The target is a SnoaL-like domain-containing protein.

Target sequence: MEVPNRTGNYQFKKRLNFSLTTIIYSWLFFIMSKYLEQIAINWFEAFNTKDLERLLALYHNEAKHFSPKLKLRQPETNGLISGKEAMRIWWQDAFDRLPSLHYKVTSITANSDRVFMEYIRQVNNEEDMHIAEVLEIKDNQIIFSRVYHG

Starting binder: DSDDEDKSIISNAKFLIMLKFEKKKMKKLLKKLKDPDSEEAKLLRKPIKFVKKLQKRTMKSLMKLIKRKAKKK

Backbone model:
């Protein structure tokens, strides 16, 4: 039986249980955010080495991809494609057309289900472009990637 | 570029090491709880299970990278 102030002892015991629960969930979020950062690192490495199959392996089979460049080059898509086959065709075309294409990472920010990547698109003889891209992650796979031009 | 492949291999390996250290810390805490059936022990097993899952996925990715690098020879 708690002998001191019942309200004070109840709050103390409740704080201990809350603290352990908070620590465990913070641990889960920390691990998840670090995993999402690693997905982004792997994404850039696959992209910059033009390793299309390793890039696609990060994606869910039914994932979606949005890009302003897609909107311009494939107007019928209105910038949005679905599925790995459409993404394979899209990125293969980009790699074939732009052998010097390179994404220089400037920032990676992740929470438990999204990573926000900032980078500079570099192509020989073209002006640098500042780009942001969001990867939505579900079940450890990218389900939607969206590109925004600055 | 073989340099970028090496960077990715190193990055995935560093992540595996981090997961190992975090899991070790979690298991130390679980051992300190003494009662394996306590609510705290049950709750702590969740992040341990999650880390094991991530280790498996990351190892699979790492092995693919190593296998790809070996094929280039």
């Amino acid at each position: 039986m708690e002998v001191p102030n019942r309200t004070g002892n109840y709050q103390f015991k409740k704080r201990l249980n809350f603290s352990l629960t908070t620590i465990i969930y913070s641990w889960l979020f920390f691990i998840m955010s670090k995993y999402l950062e690693q997905i982004a690192i792997n994404w850039f490495e696959a992209f910059n080495t033009k390793d299309l199959e390793r890039l696609l392996a990060l994606y869910h089979n039914e994932a979606k991809h949005f890009s302003p460049k897609l909107k311009l080059r494939q107007p019928e898509t209105n910038g949005l494609i679905s599925g790995k086959e459409a993404m394979r065709i899209w990125w293969q075309d980009a790699f074939d057309r732009l052998p010097s294409l390179h994404y220089k990472v400037t920032s990676i920010t992740a929470n438990s289900d999204r990573v926000f990547m900032e980078y500079i698109r570099q192509v020989n003889n073209e002006e640098d472009m500042h780009i942001a891209e969001v990867l939505e992650i579900k079940d450890n796979q990218i389900i939607f990637s969206r590109v925004y031009h600055g | 570029d073989s340099d970028d492949e090496d960077k990715s291999i190193i990055s995935n390996a560093k992540f595996l090491i981090m997961l190992k250290f975090e899991k070790k810390k979690m298991k130390k805490l679980l051992k300190k709880l003494k009662d394996p059936d306590s609510e705290e022990a049950k709750l702590l097993r969740k992040p341990i299970k999650f880390v094991k899952k991530l280790q498996k996925r990351t190892m699979k990715s790492l092995m693919k990278l190593i296998k790809r690098k070996a094929k280039k020879k």

All structures and outcomes here are predictions from a model, and none has been checked by experiment.

The first mutant carries E5Q, in the binder's first helix, where Glu5 only grazes the target's Glu45. Predicted affinity is about the same, so the starting sequence remains the working design. Gln5 brushes the target's Glu45 and Thr49. Removing a negative charge near another can relieve repulsion, but this contact is probably too glancing for that to matter.

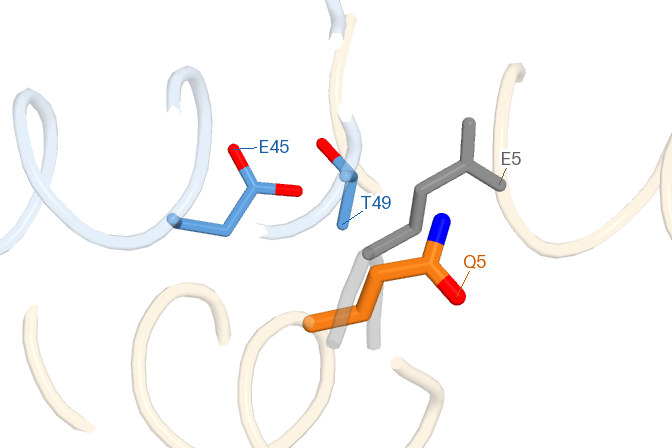
E5Q beside target Glu45 and Thr49, with the old side chain in gray, the new one in orange and target residues in blue. Dashes in these pictures mark polar contacts in a single prediction; some don't hold up in repeat predictions, and the text doesn't count them.

R68K alters the second helix, where Arg68 rests against the target's Asp51 and forms a salt bridge with it. Computed binding goes up, and the mutation joins the working design. Lys68 keeps the bridge and adds another to the target's Glu45, along with a hydrogen bond to its Thr49. The compact ammonium group seems to suit this cluster of oxygen atoms well enough to offset the nearby positive charge of target Arg54.

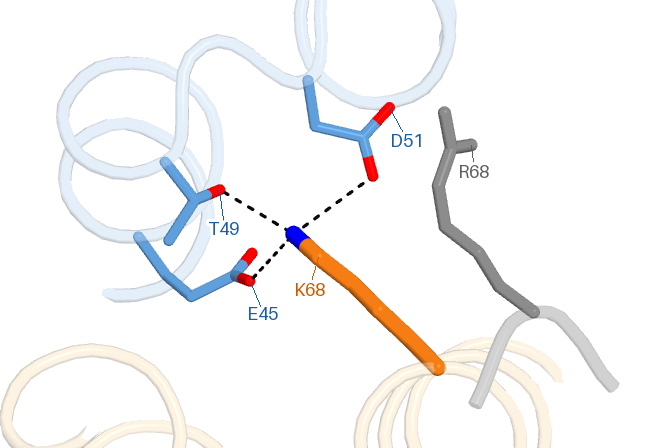
R68K with target Glu45, Thr49 and Asp51.

R57N replaces a second-helix arginine that hydrogen-bonds to the target's Tyr35 and to the backbone of its Asn140. Predicted affinity hardly moves, and Arg57 stays. The shorter asparagine only skims both partners, which suggests that these hydrogen bonds offer little net gain, as is common where water can substitute.

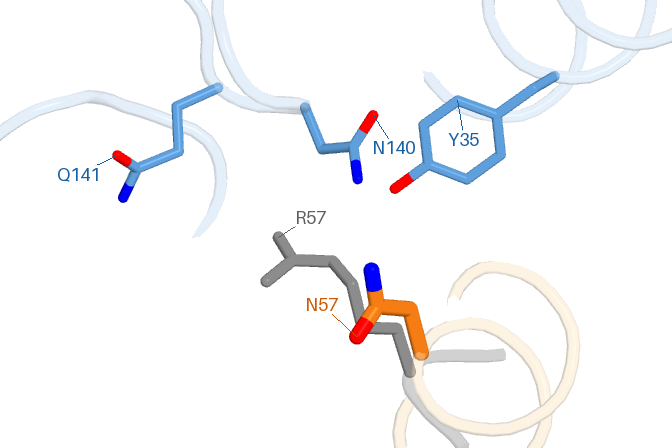
R57N with target Tyr35, Asn140 and Gln141.

In the first helix, F15M exchanges a ring that lies against the target's Lys34, Tyr35 and Gln38 for a flexible chain. The mutation is expected neither to help nor to hurt, and it is not kept. Met15 meets the same residues, although the binder's Met18 loses touch with target Phe30, and its Phe50 with target Ile31. In this background, methionine apparently covers the patch adequately.

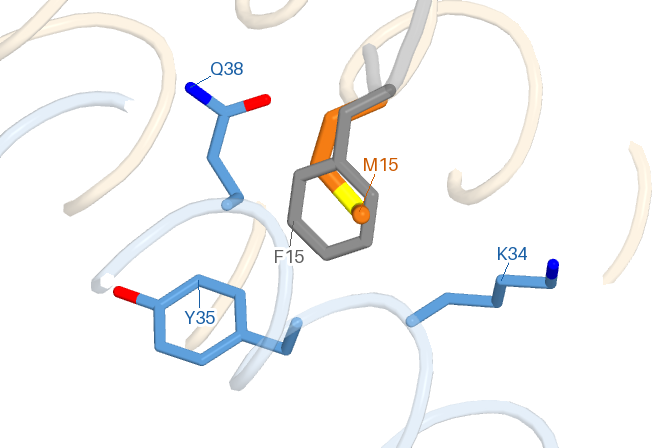
F15M with target Lys34, Tyr35 and Gln38.

D1L changes the loop at the binder's amino terminus, where Asp1 has faint contact with the target's Asn48, Thr49 and His102. Computed binding holds roughly steady, so the working design keeps Asp1. Leu1 settles against Thr49 while the binder's Glu5 leaves it, perhaps simply trading one contact for another.

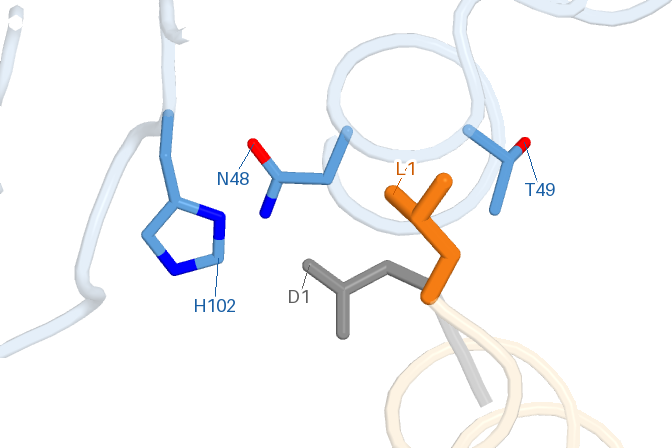
D1L with target Asn48, Thr49 and His102.

E22D shortens a first-helix glutamate that hydrogen-bonds to the target's Trp27 and leans on its Phe30. This is expected to reduce affinity, and Glu22 is retained. Asp22 instead contacts the target's Ile31 and Tyr35, hydrogen-bonding to the latter, and the binder shifts so that its Met18 and Leu19 also meet Tyr35. Since the charge is unchanged, reach is the likely issue: aspartate may be too short to engage Trp27 in the original arrangement.

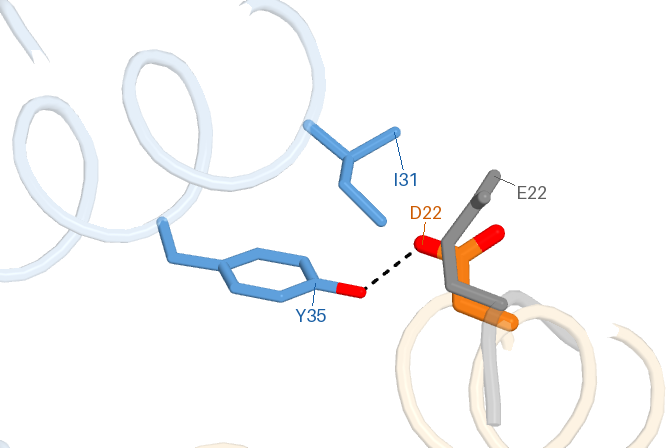
E22D with target Ile31 and Tyr35, the old binder superimposed on the new pose.

L65I moves the branch point of a second-helix side chain that sits against the target's Glu45 and Arg54. By the model, the mutant is about as likely to bind, and Leu65 stays. Ile65 retains only the Arg54 contact, and the binder's Lys68 loses its bridge to Glu45. That bridge, taken alone, therefore appears dispensable.

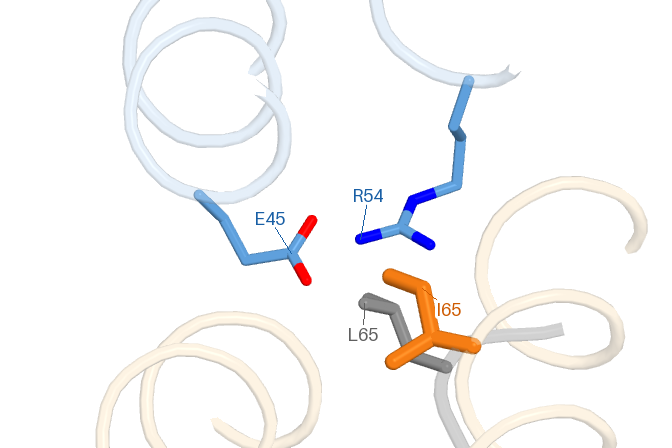
L65I with target Glu45 and Arg54.

F50S puts a small polar residue in place of a second-helix ring that covers the target's Leu28, Ile31 and Met32. There is little change in predicted affinity, and the mutation is set aside. Ser50 scarcely reaches Leu28. Giving up so much nonpolar packing would ordinarily be costly, and the contacts do not explain why it is tolerated.

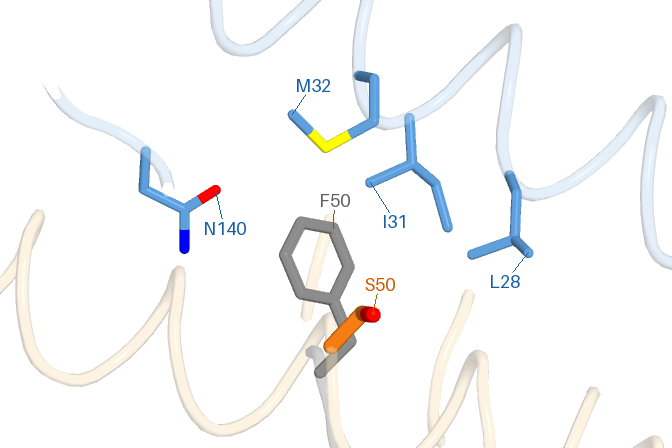
F50S with target Leu28, Ile31, Met32 and Asn140.

N12A removes a first-helix amide that hydrogen-bonds to the target's Gln38 and Asn42. Predicted affinity is higher, and the working design becomes R68K/N12A. Ala12 hydrogen-bonds to Gln38 through its backbone; elsewhere, the binder's Leu44 gains contact with target Leu20, and its Arg57 packs against target Tyr35. Alanine favors helices and takes up little room, so it may steady the helix or let it seat better.

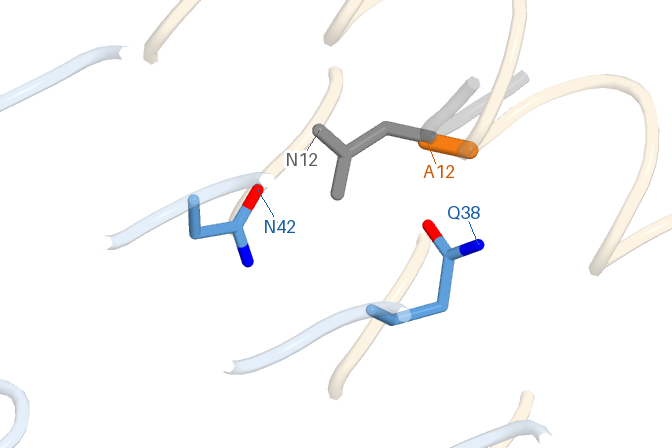
N12A with target Gln38 and Asn42.

F15M is now made in this new background, where Phe15 still rests on the target's Lys34, Tyr35 and Gln38. Computed binding goes down, and phenylalanine stays. Met15 keeps those partners, and the binder's Ser8 gains hydrogen bonds to target Glu45 and Arg54, but its Asp4 and Glu5 lose their packing on target Asn48 and Thr49. Only N12A distinguishes this from the earlier F15M mutant, so the rigid ring may matter more once the nearby asparagine is gone.

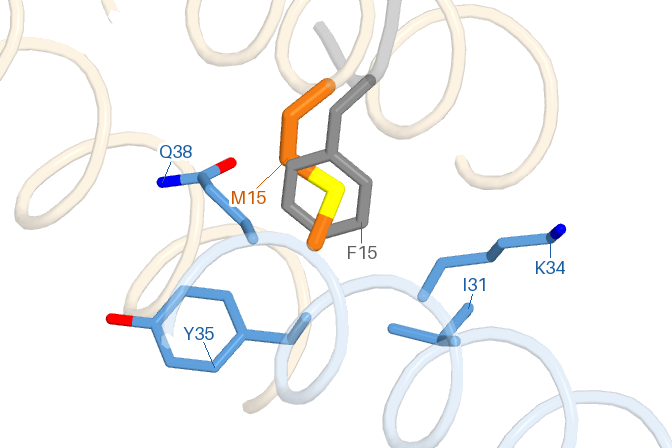
F15M with target Ile31, Lys34, Tyr35 and Gln38.

D4K reverses a charge early in the first helix, where Asp4 touches and hydrogen-bonds to the target's Asn48. The mutant is less likely to bind, by the model, and is dropped. Lys4 merely grazes target Glu45, and the binder's Glu5 comes away from target Glu45 and Thr49. The lysine probably sacrifices a useful hydrogen bond without finding a salt bridge in return.

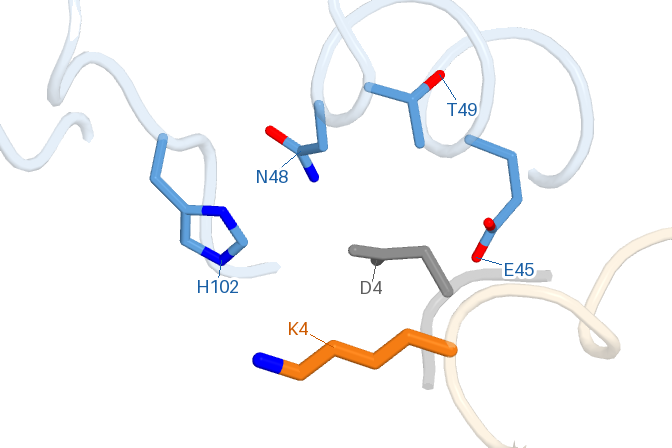
D4K with target Glu45, Asn48, Thr49 and His102.

P47M replaces a proline within the second helix that contacts the target's Ile24 and Leu28. It is expected to enhance affinity, making R68K/N12A/P47M the working design. Met47 keeps both contacts and also reaches target Trp27. Nearby contacts rearrange: among the changes, the binder's Glu40 gains a hydrogen bond to target Thr21 and its Leu43 meets target Tyr25, while its Leu44 leaves target Leu20. Fuller coverage of this hydrophobic surface and relief of proline's strain on the helix are both plausible reasons.

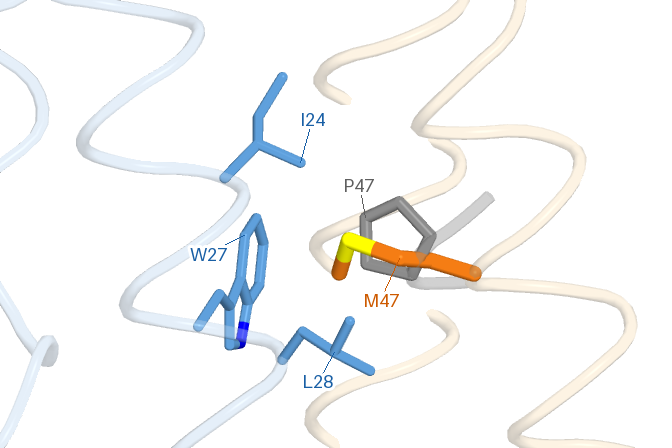
P47M with target Ile24, Trp27 and Leu28.

With Met47 in place, F15M again replaces the ring lying on the target's Lys34, Tyr35 and Gln38. The mutation is expected to hurt and is not adopted. Methionine touches the same residues, but the binder's Ser11 and the backbone of its Ala12 lose their hydrogen bonds to Gln38. This fits the idea that, in designs carrying Ala12, the ring helps hold the first helix in position.

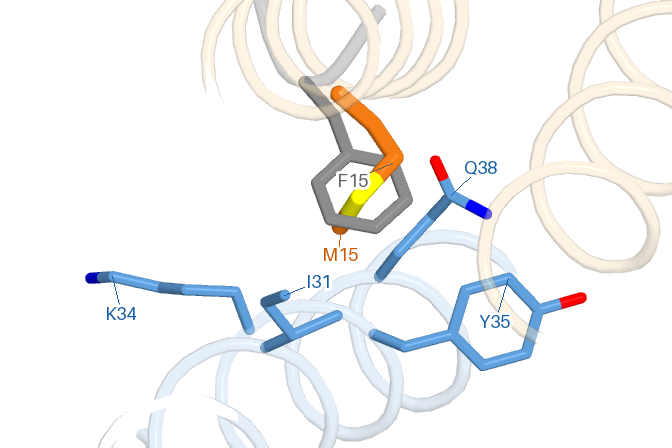
F15M in the Met47 background, with target Ile31, Lys34, Tyr35 and Gln38.

K53G strips the side chain from a second-helix lysine that has no lasting contact with the target. Computed binding is essentially unchanged, and Lys53 stays. Gly53 finds no steady partner either, and any loosening of the helix by glycine does not show in the outcome.

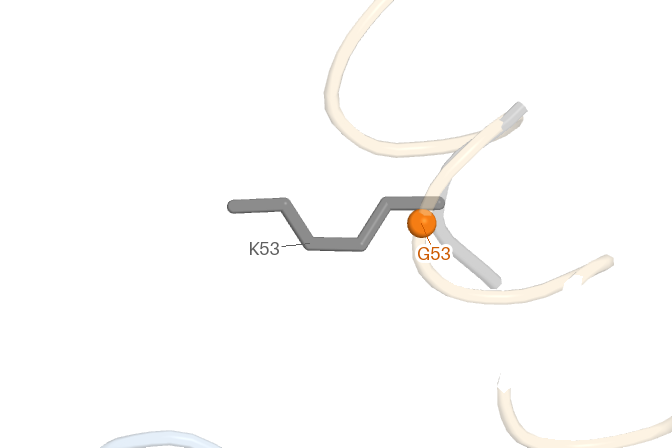
K53G, with no target residue near enough to be drawn.

K67A trims another second-helix lysine that lacks a consistent partner on the target. Predicted affinity remains much the same, and the working design keeps Lys67. Ala67 likewise makes no stable contact. Adjacent residues in a helix point in different directions, which probably explains why this position is indifferent while the binder's Lys68 is engaged.

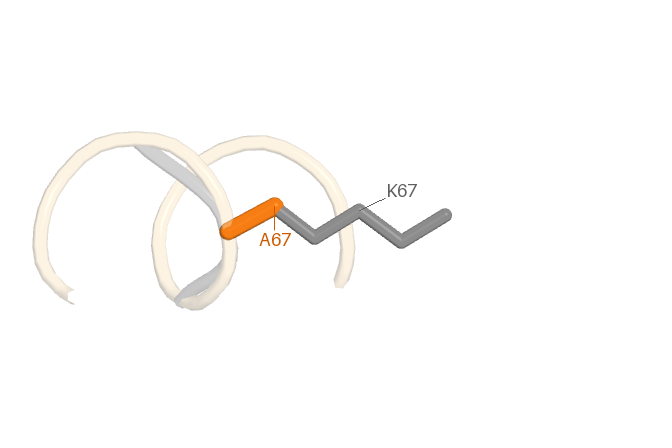
K67A, with no target residue close enough to show.

S8V swaps a hydroxyl for a branched nonpolar group in the first helix, where Ser8 hydrogen-bonds to the target's Asn42 and lies against its Glu45. Computed binding goes down sharply, and Ser8 is retained. Val8 contacts target Ile41 and Glu45, but its side chain cannot hydrogen-bond. The binder's Asp4 also loses its hold on target Asn48, and its Glu5 on target Thr49. Valine's bulk in this polar site may pry the start of the helix away.

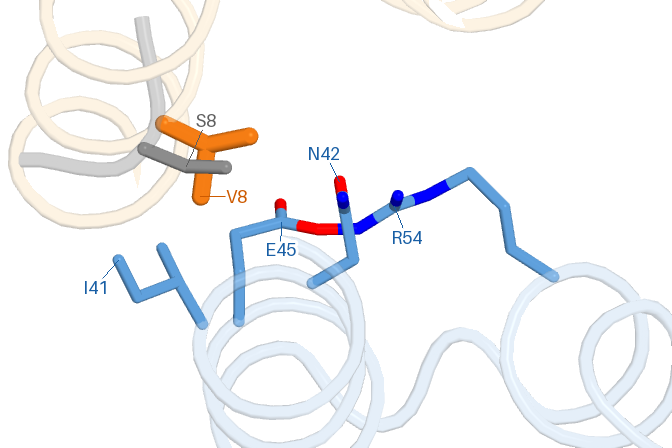
S8V with target Ile41, Asn42, Glu45 and Arg54.

The best design overall is R68K/N12A/P47M, with a confidently modelled interface and a predicted affinity far higher than that of the starting binder.

Its sequence: DSDDEDKSIISAAKFLIMLKFEKKKMKKLLKKLKDPDSEEAKLLRKMIKFVKKLQKRTMKSLMKLIKKKAKKK

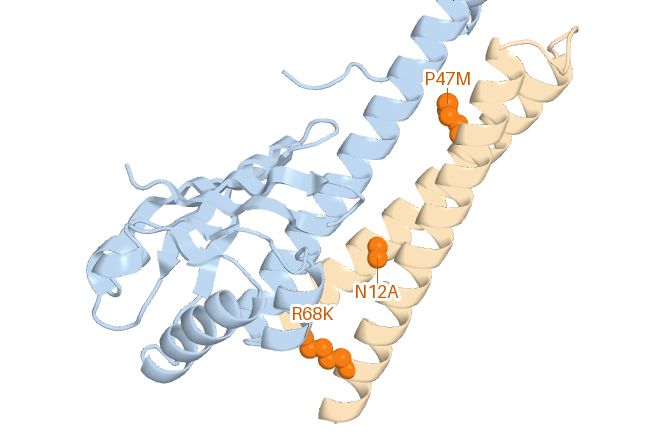
The whole final complex, with the target in pale blue, the binder in pale orange and the side chains changed by R68K/N12A/P47M as orange spheres.

For this target, the predictions favor a helical binder that matches both a hydrophobic stretch and an adjoining polar one. On the hydrophobic side, they prefer methionine to proline at binder position 47, covering the target's Ile24, Trp27 and Leu28, and a glutamate at 22, long enough to hydrogen-bond to Trp27. In the middle, they favor a small alanine at binder position 12 together with phenylalanine at 15, whose ring lies over the target's Lys34, Tyr35 and Gln38. At the polar end, they favor a serine at binder position 8 for target Asn42, an aspartate at 4 for target Asn48, and a lysine at 68 among target Glu45, Thr49 and Asp51.

The changes to avoid, by the model, are valine at position 8 above all, lysine at 4, a shorter acid at 22, and methionine at 15 once Ala12 is present. The substitutions tried at binder positions 1, 5, 50, 53, 57, 65 and 67 leave predicted affinity about the same, even though several of those residues touch the target, so a visible contact does not by itself show that a position carries the interface.